# Designing a minibinder against a SnoaL-like protein

The target is a SnoaL-like domain-containing protein from Pseudomonadota.

Target sequence: MSYSPCPSTEEAVTRIIVFFEQLTPGDVAAIDRFYAPQARFKDPFNEVQGVAPIQQIFSHMFVALHEPRFVVTGRVVQGAQCFLTWDFVFRFRNFQQGRTQTVRGVSHLVLDAQGLITLHRDYWDAAEELYEKLPVVGWLMRWLKKRASS

Starting binder: GEKEEAKELLKFIMGNYALEKGEDYKEVHDYIDNTDIFDELYKEFKKLSDEQIDKIIDEVVEEEGSLTAIEVLELFLEKFKKAN

Predicted starting complex, target first:
């Protein structure tokens, strides 16, 4: 059996960007090719560890949103880590005439020696990016914010 | 319109809440789609002041502990109705 050579961090980041930008519902089953088995994931909603819960976060994204896609707009790579800036573009489901939504954010990724993600943290201001677009449910965002700070 | 988008945002937020607690997000999505919970929440919260809503949020944060996503929605509705 042959083994794969260890990629440089830049090569691994490029591969990860391609995966994120081309992600389809079918690709969610293959995220173990990009995440270490005990990878930690954090965003404004979730803090989980392990590939299975991370898969569920991505699966839920495709169930809850219409045509979600990431557009990576920049990268900063240093050592075994990177910061990716992106636009997350989607529509809410069940709207033929629905408005395209854009949420801007940053992913902090830390990679192991094999180029797999061991830490993935998304930074975006949920109140700023979502609340400004849909203010009617502001109490949900306030609840999430208070839960996070307690 | 805005109401329909708010319902989809509720589903997105509560689905993520369910995942964080290790629950099946499909169950809370189905509950929201197949019951009047969203319409009732929408009707009741609009009658409340920001201060009343903030107080209710503080109470839910204290009480939500081991509640499921569905039970949290029901708790919010109960508290919204009680405040009105």
């Amino acid at each position: 059996m042959s083994y794969s050579p260890c990629p440089s961090t830049e090569e691994a980041v490029t591969r990860i960007i391609v995966f994120f930008e081309q992600l389809t519902p079918g690709d969610v089953a293959a995220i173990d090719r990009f995440y270490a088995p005990q990878a930690r994931f954090k965003d404004p909603f979730n803090e989980v560890q392990g590939v299975a819960p991370i898969q569920q976060i991505f699966s839920h994204m495709f169930v809850a949103l219409h045509e979600p896609r990431f557009v990576v707009t920049g990268r900063v790579v240093q050592g075994a880590q990177c910061f990716l800036t992106w636009d997350f573009v989607f529509r809410f489901r069940n709207f033929q005439q629905g408005r395209t939504q854009t949420v801007r954010g940053v992913s902090h990724l830390v990679l192991d020696a094999q180029g797999l993600i061991t830490l993935h943290r998304d930074y975006w201001d949920a109140a700023e990016e979502l609340y400004e677009k849909l203010p009617v449910v502001g109490w949900l965002m306030r609840w999430l914010k208070k839960r996070a700070s307690s | 319109g805005e109401k329909e988008e708010a319902k989809e945002l509720l589903k997105f937020i509560m689905g993520n809440y369910a995942l964080e607690k290790g629950e099946d997000y499909k169950e809370v999505h189905d509950y929201i789609d197949n019951t009047d919970i969203f319409d009732e929440l929408y009707k009741e919260f609009k009658k409340l002041s920001d201060e009343q809503i903030d107080k209710i949020i503080d109470e839910v944060v204290e009480e939500e502990g081991s509640l499921t996503a569905i039970e949290v929605l029901e708790l919010f509705l109960e508290k919204f109705k009680k405040a009105n």

All structures and binding changes here are computed predictions, not experimental observations.

## Helix 1 and its neighbours

The first candidate puts aspartate in place of the binder's Glu8 and tryptophan in place of Tyr25. Computed binding holds about level. On helix 1, Asp8 adds hydrogen bonds to the backbone of target Arg93 and Asn94, and on helix 2, Trp25 bonds to target Gln56. These gains bring no clear benefit, so the starting binder remains the template, the best design so far.

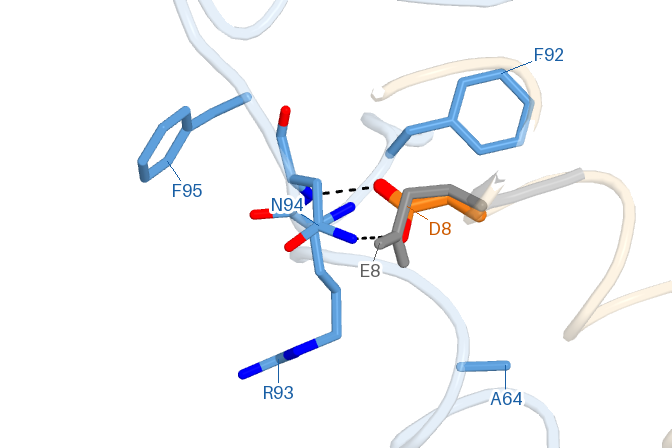
Aspartate in place of Glu8 near target Phe92, Arg93 and Asn94, with the old side chain gray, the new orange and the target blue. Each close-up shows one of several predicted models, with close polar atoms joined by dashes; the discussion ignores those that don't recur across predictions.

With glutamine in place of Glu5 and isoleucine in place of Gly15, computed binding goes down sharply. No reliable complex is predicted. Glutamine cannot keep Glu5's salt bridge to target Arg99, and isoleucine may crowd target His60, which the glycine only grazes.

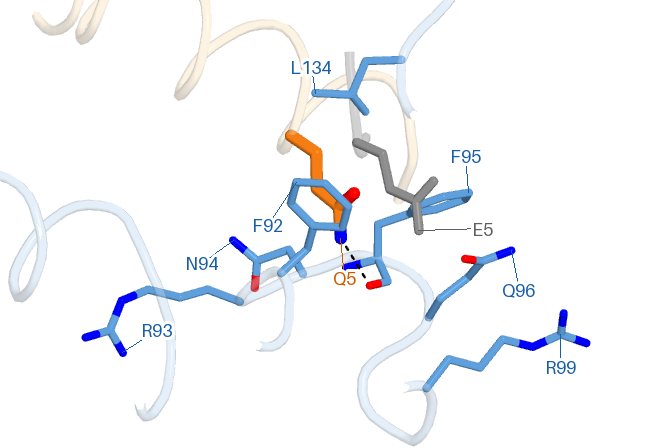
Glutamine in place of Glu5, near target Phe92, Phe95, Arg99 and Leu134.

Next come glutamine in place of Glu8 and lysine in place of Ile13. Computed binding goes down, again without a dependable structure. Ile13 lies against target Leu140 and Leu144, a greasy setting that probably suits a charge poorly, though Gln8 may contribute.

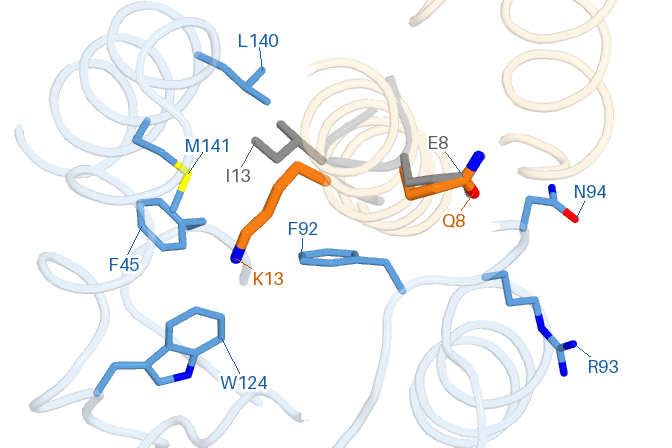
Lysine in place of Ile13 and glutamine in place of Glu8, with target Phe92, Asn94 and Leu140.

Another candidate has aspartate in place of Glu8, phenylalanine in place of Leu9, isoleucine in place of Leu19 and glutamate in place of Asp50. Computed binding goes up, making this the template. Phe9 leaves target Leu134 but reaches Leu140 and Met141, and the longer Glu50 on helix 4 forms a salt bridge with target Arg142. Asp8 repeats its backbone bonds, while Ile19 keeps leucine's partners. Both packing and charge pairing may help, but no mutation is isolated.

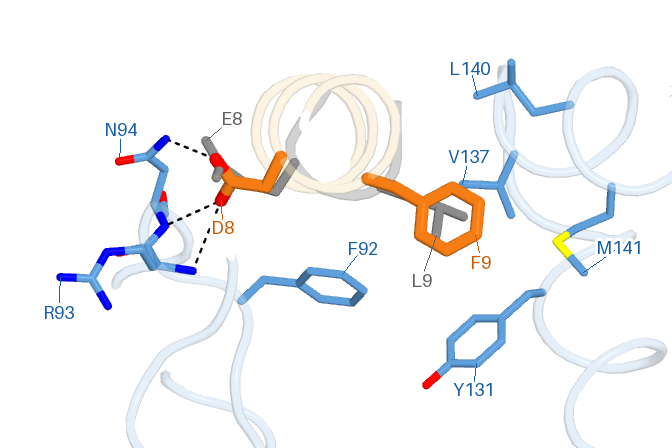
Phenylalanine in place of Leu9 and aspartate in place of Glu8, with target Phe92, Asn94, Leu140 and Met141.

## Around the target's Trp139 to Arg147 and Asn46

Threonine in place of Phe12 comes with phenylalanine in place of Leu41, tryptophan in place of Ile53 and methionine in place of Ile57. Computed binding goes far down. Phe12 fits among target Phe45, His60, Ala64 and Leu65, which small, polar threonine hardly reaches. Met57 also loses target Trp139 and Lys146. Trp53's new bond to the backbone of target Trp139 apparently cannot compensate.

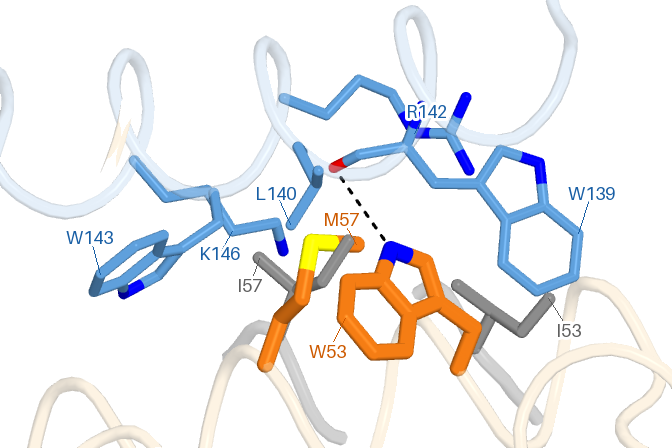
Methionine in place of Ile57 and tryptophan in place of Ile53, beside target Trp139, Arg142 and Trp143.

With aspartate in place of Glu20 and tyrosine in place of Glu64, computed binding goes down. Both glutamates, on helices 1 and 4 respectively, form salt bridges with target Arg147. Neither replacement does so here, although Tyr64 rests against it. Depriving the arginine of these partners is a plausible cost.

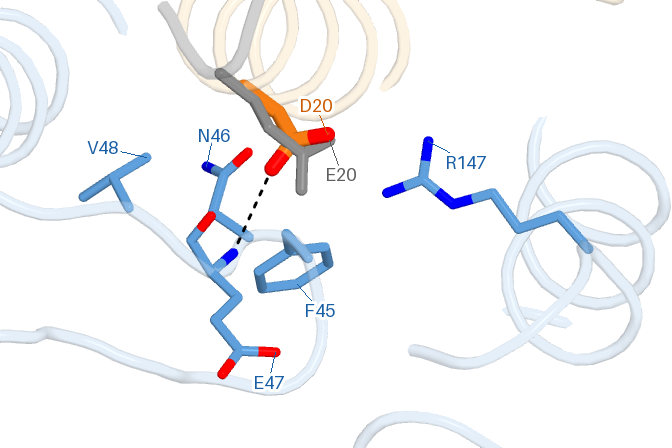
Aspartate in place of Glu20, near target Asn46, Glu47 and Arg147.

Valine in place of Tyr17 now accompanies aspartate in place of Glu20. Computed binding goes up, and both mutations enter the template. Val17 keeps touching target Trp143 but releases Arg147. This time Asp20 holds the salt bridge to that arginine, and its backbone bonds to target Asn46. Removing the bulky ring may let the shorter acid reach its partner, though retaining Glu64 may also matter.

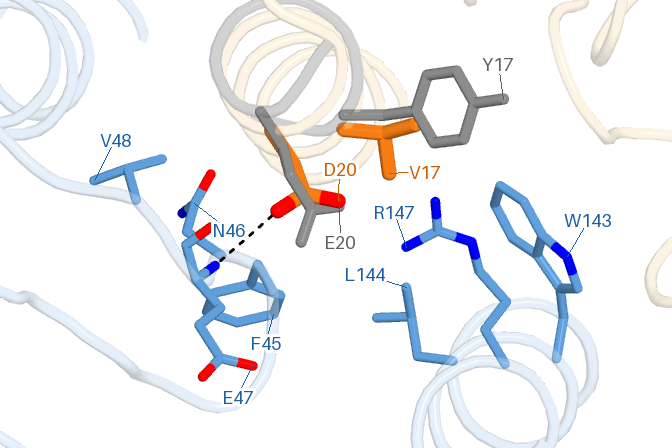
Aspartate in place of Glu20 and valine in place of Tyr17, with target Asn46, Trp143 and Arg147.

Tyrosine in place of Glu64, paired with serine in place of Thr68, sends computed binding down. Tyr64 still lies against target Trp143 and Arg147 but lacks glutamate's hydrogen bond and salt bridge to them. Loop position 68 has no lasting target contact either way, so the lost polar bonds are the likelier cause.

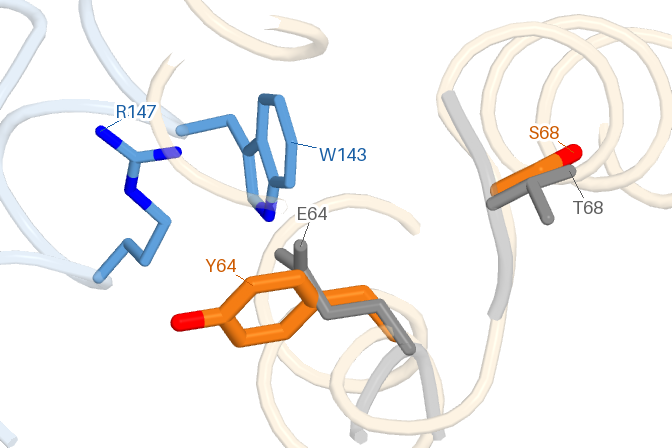
Tyrosine in place of Glu64 and serine in place of Thr68, with target Trp143 and Arg147.

The next candidate carries histidine in place of Asn16 and tyrosine in place of Asp54. Computed binding goes down steeply. His16 keeps contact with target Phe45 and Asn46 and adds His60. On helix 4, Tyr54 trades a salt bridge with target Arg142 for a hydrogen bond and packing. That lost charge pair may matter, as may the binder's Glu5 and Asp8 slipping off target Phe92.

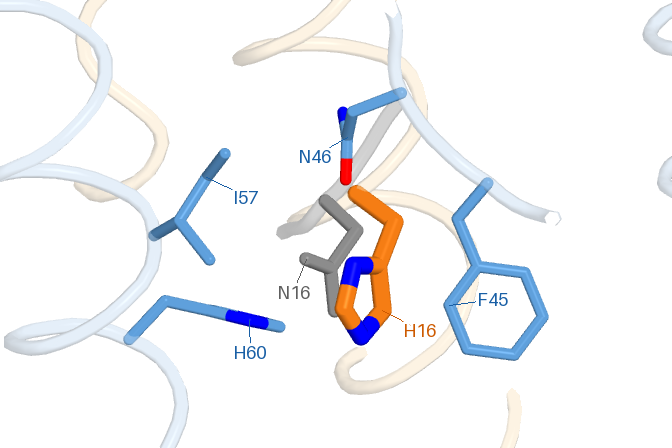
Histidine in place of Asn16, among target Phe45, Asn46, Ile57 and His60.

## The target's Gln56 and Trp139 surfaces

With tryptophan in place of Tyr25 and serine in place of the binder's Phe45, computed binding goes up. This becomes the template. Trp25 stays against target His60 and Val63, hydrogen bonding to Gln56 where tyrosine bonded to Ser59. On helix 3, Ser45 gives up target Pro135 and Val136 but gains a hydrogen bond to Trp139. Trp25 also appeared in the neutral first candidate, so the serine or the changed background may make the difference.

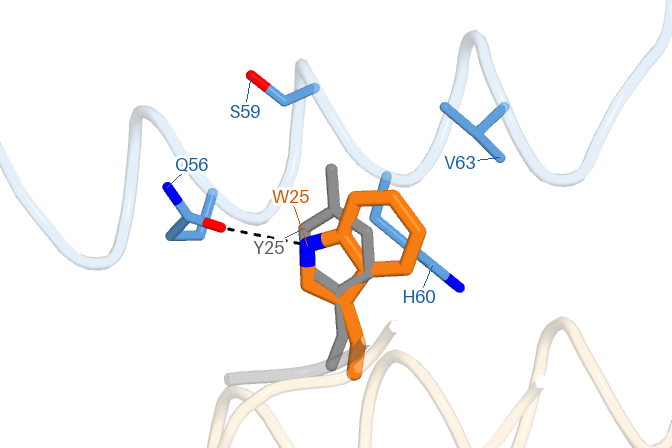
Tryptophan in place of Tyr25, beside target Gln56, Ser59, His60 and Val63.

A further candidate combines aspartate in place of Ile19, methionine in place of Phe38, glutamate in place of Leu41 and tryptophan in place of Phe76. Computed binding goes down heavily, and the binder cannot be placed with confidence. In the template, Ile19 touches target Gln56, Ile57 and His60, Phe38 touches target Val136, and Leu41 and Phe76 meet target Trp139. Introducing acids into this largely nonpolar packing is probably costly.

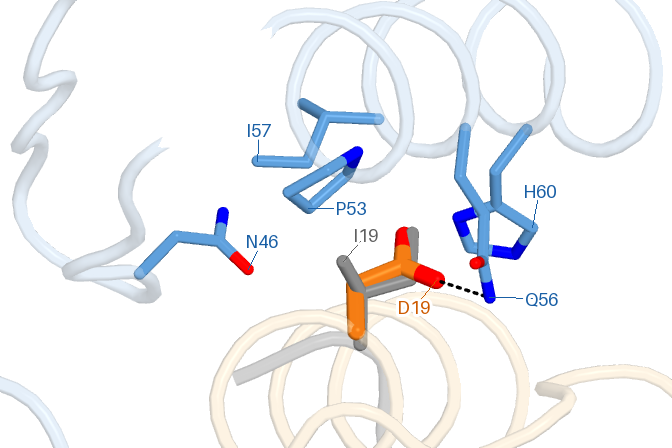
Aspartate in place of Ile19, near target Gln56, Ile57 and His60.

## The binding faces of helices 1 and 4

Lysine in place of Glu2 and tyrosine in place of Glu64 take computed binding up, and both join the template. Tyr64 again loses the salt bridge to target Arg147, but now hydrogen bonds to it while lying against it and Trp143. Lys2 only skims target Lys133, Leu134 and Pro135. The new bond may distinguish this from the earlier Tyr64 candidates, but the contacts leave lysine's part unexplained.

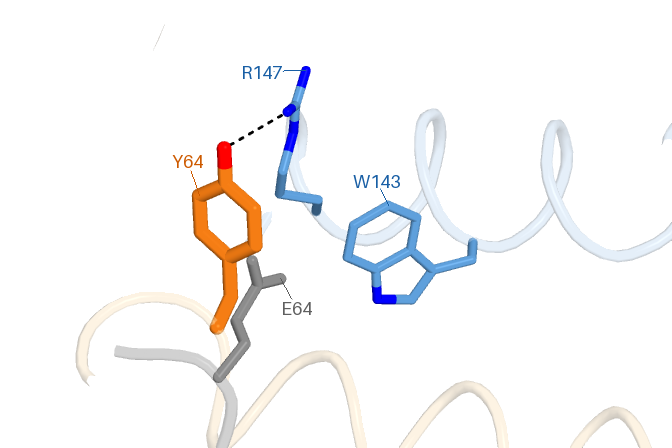
Tyrosine in place of Glu64, with target Trp143 and Arg147.

Helix 1 then takes valine in place of Asp8, tryptophan in place of Phe9, serine in place of Phe12 and histidine in place of Asn16. Computed binding goes far down. Val8 cannot make aspartate's hydrogen bonds to target Arg93 and Asn94, and Ser12 vacates the site formed by target Phe45, Ala64, Leu65 and Trp124. These losses seem to outweigh the wider contacts of Trp9 and His16.

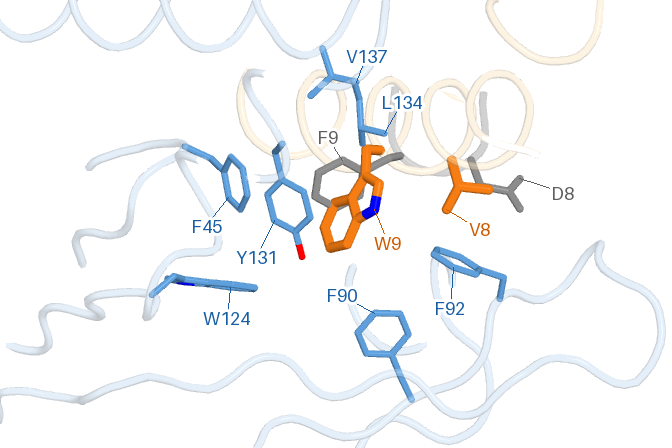
Tryptophan in place of Phe9 and valine in place of Asp8, with target Phe90, Phe92 and Tyr131.

On helix 4, tryptophan in place of Asp58 and alanine in place of Val61 drive computed binding sharply down. Trp58 touches target Lys146 without aspartate's salt bridge, and Ala61 falls short of target Trp143, which valine reaches. Either loss could be responsible.

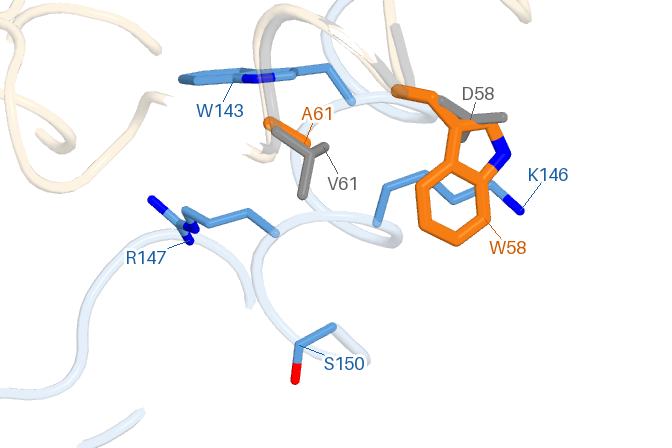
Alanine in place of Val61 and tryptophan in place of Asp58, near target Trp143, Lys146 and Arg147.

With methionine in place of Ile53 and glutamine in place of Val61, computed binding goes down by a wide margin. Met53 meets target Trp139 as isoleucine does. Gln61 hydrogen bonds to target Trp143 but loses valine's packing against it and Lys146. Together with the alanine result, this suggests that nonpolar contact at position 61 matters, though neither mutation is tested alone.

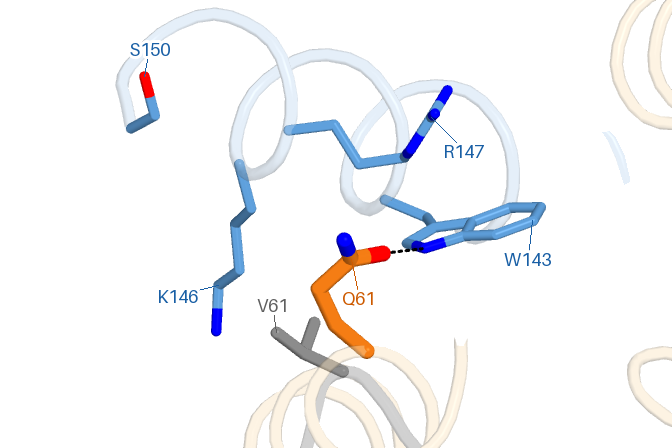
Glutamine in place of Val61, beside target Trp143, Lys146 and Arg147.

Asparagine in place of Phe12 is paired with tyrosine in place of Ile13. Computed binding goes down greatly. Of phenylalanine's target partners, Asn12 keeps only Ala64. Tyr13 gains target Phe45 and Leu144 while losing Val137, and apparently cannot stand in for the missing ring.

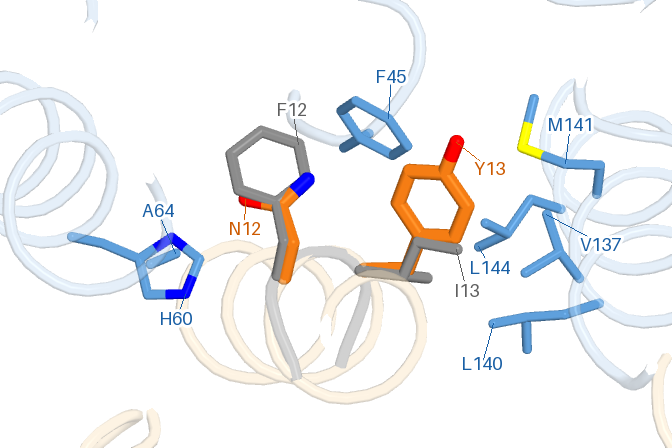
Tyrosine in place of Ile13 and asparagine in place of Phe12, with target Phe45, Ala64, Leu140 and Leu144.

## The whole interface

The best design is the template that gained Lys2 and Tyr64. It also carries Asp8, Phe9, Val17, Ile19, Asp20, Trp25, Ser45 and Glu50. Its computed binding is far above the starting binder's, and its interface is confidently predicted.

Final binder: GKKEEAKDFLKFIMGNVAIDKGEDWKEVHDYIDNTDIFDELYKESKKLSEEQIDKIIDEVVEEYGSLTAIEVLELFLEKFKKAN

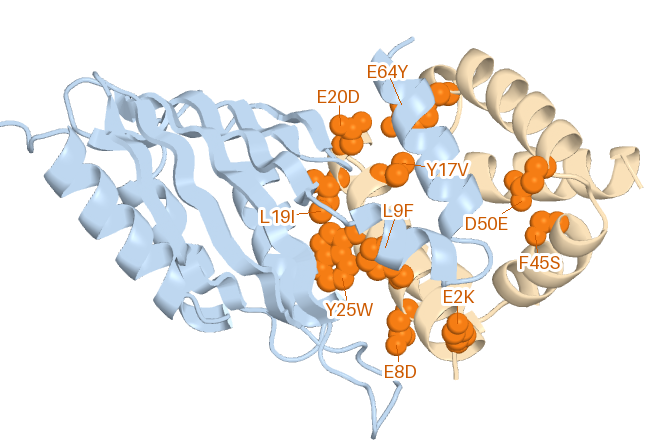
The final complex, with the target pale blue, the binder pale orange and side chains that differ from the start as orange spheres.

Because mutations always come in groups here, preferences at single positions are inferences. On binder helix 1, the predictions favor a hydrophobic face: Phe9 against target Phe92 and Val137, Phe12 against target Phe45 and Trp124, and nonpolar residues at 13 and 19. Short polar side chains complement it, with Asp8 bonding to the target's Arg93 and Asn94, Asn16 to its Asn46, and Asp20 to its Glu47 backbone and Arg147. An aromatic residue at binder position 25 covers target His60 and Val63.

On helix 4, they favor acids at 50, 54 and 58 facing target Arg142 and Lys146, while the binder's Ile53, Ile57 and Val61, helped by Leu41 and Phe76, cover target Trp139 and Trp143. Position 64 appears to need a polar bond to target Arg147, and both Tyr64 and Asp20 depend on their accompanying mutations.

The predictions disfavor small or polar replacements for the binder's Phe12 and Val61, charges at nonpolar positions 13, 19 and 41, and aromatic rings in place of the salt-bridging Asp54 and Asp58.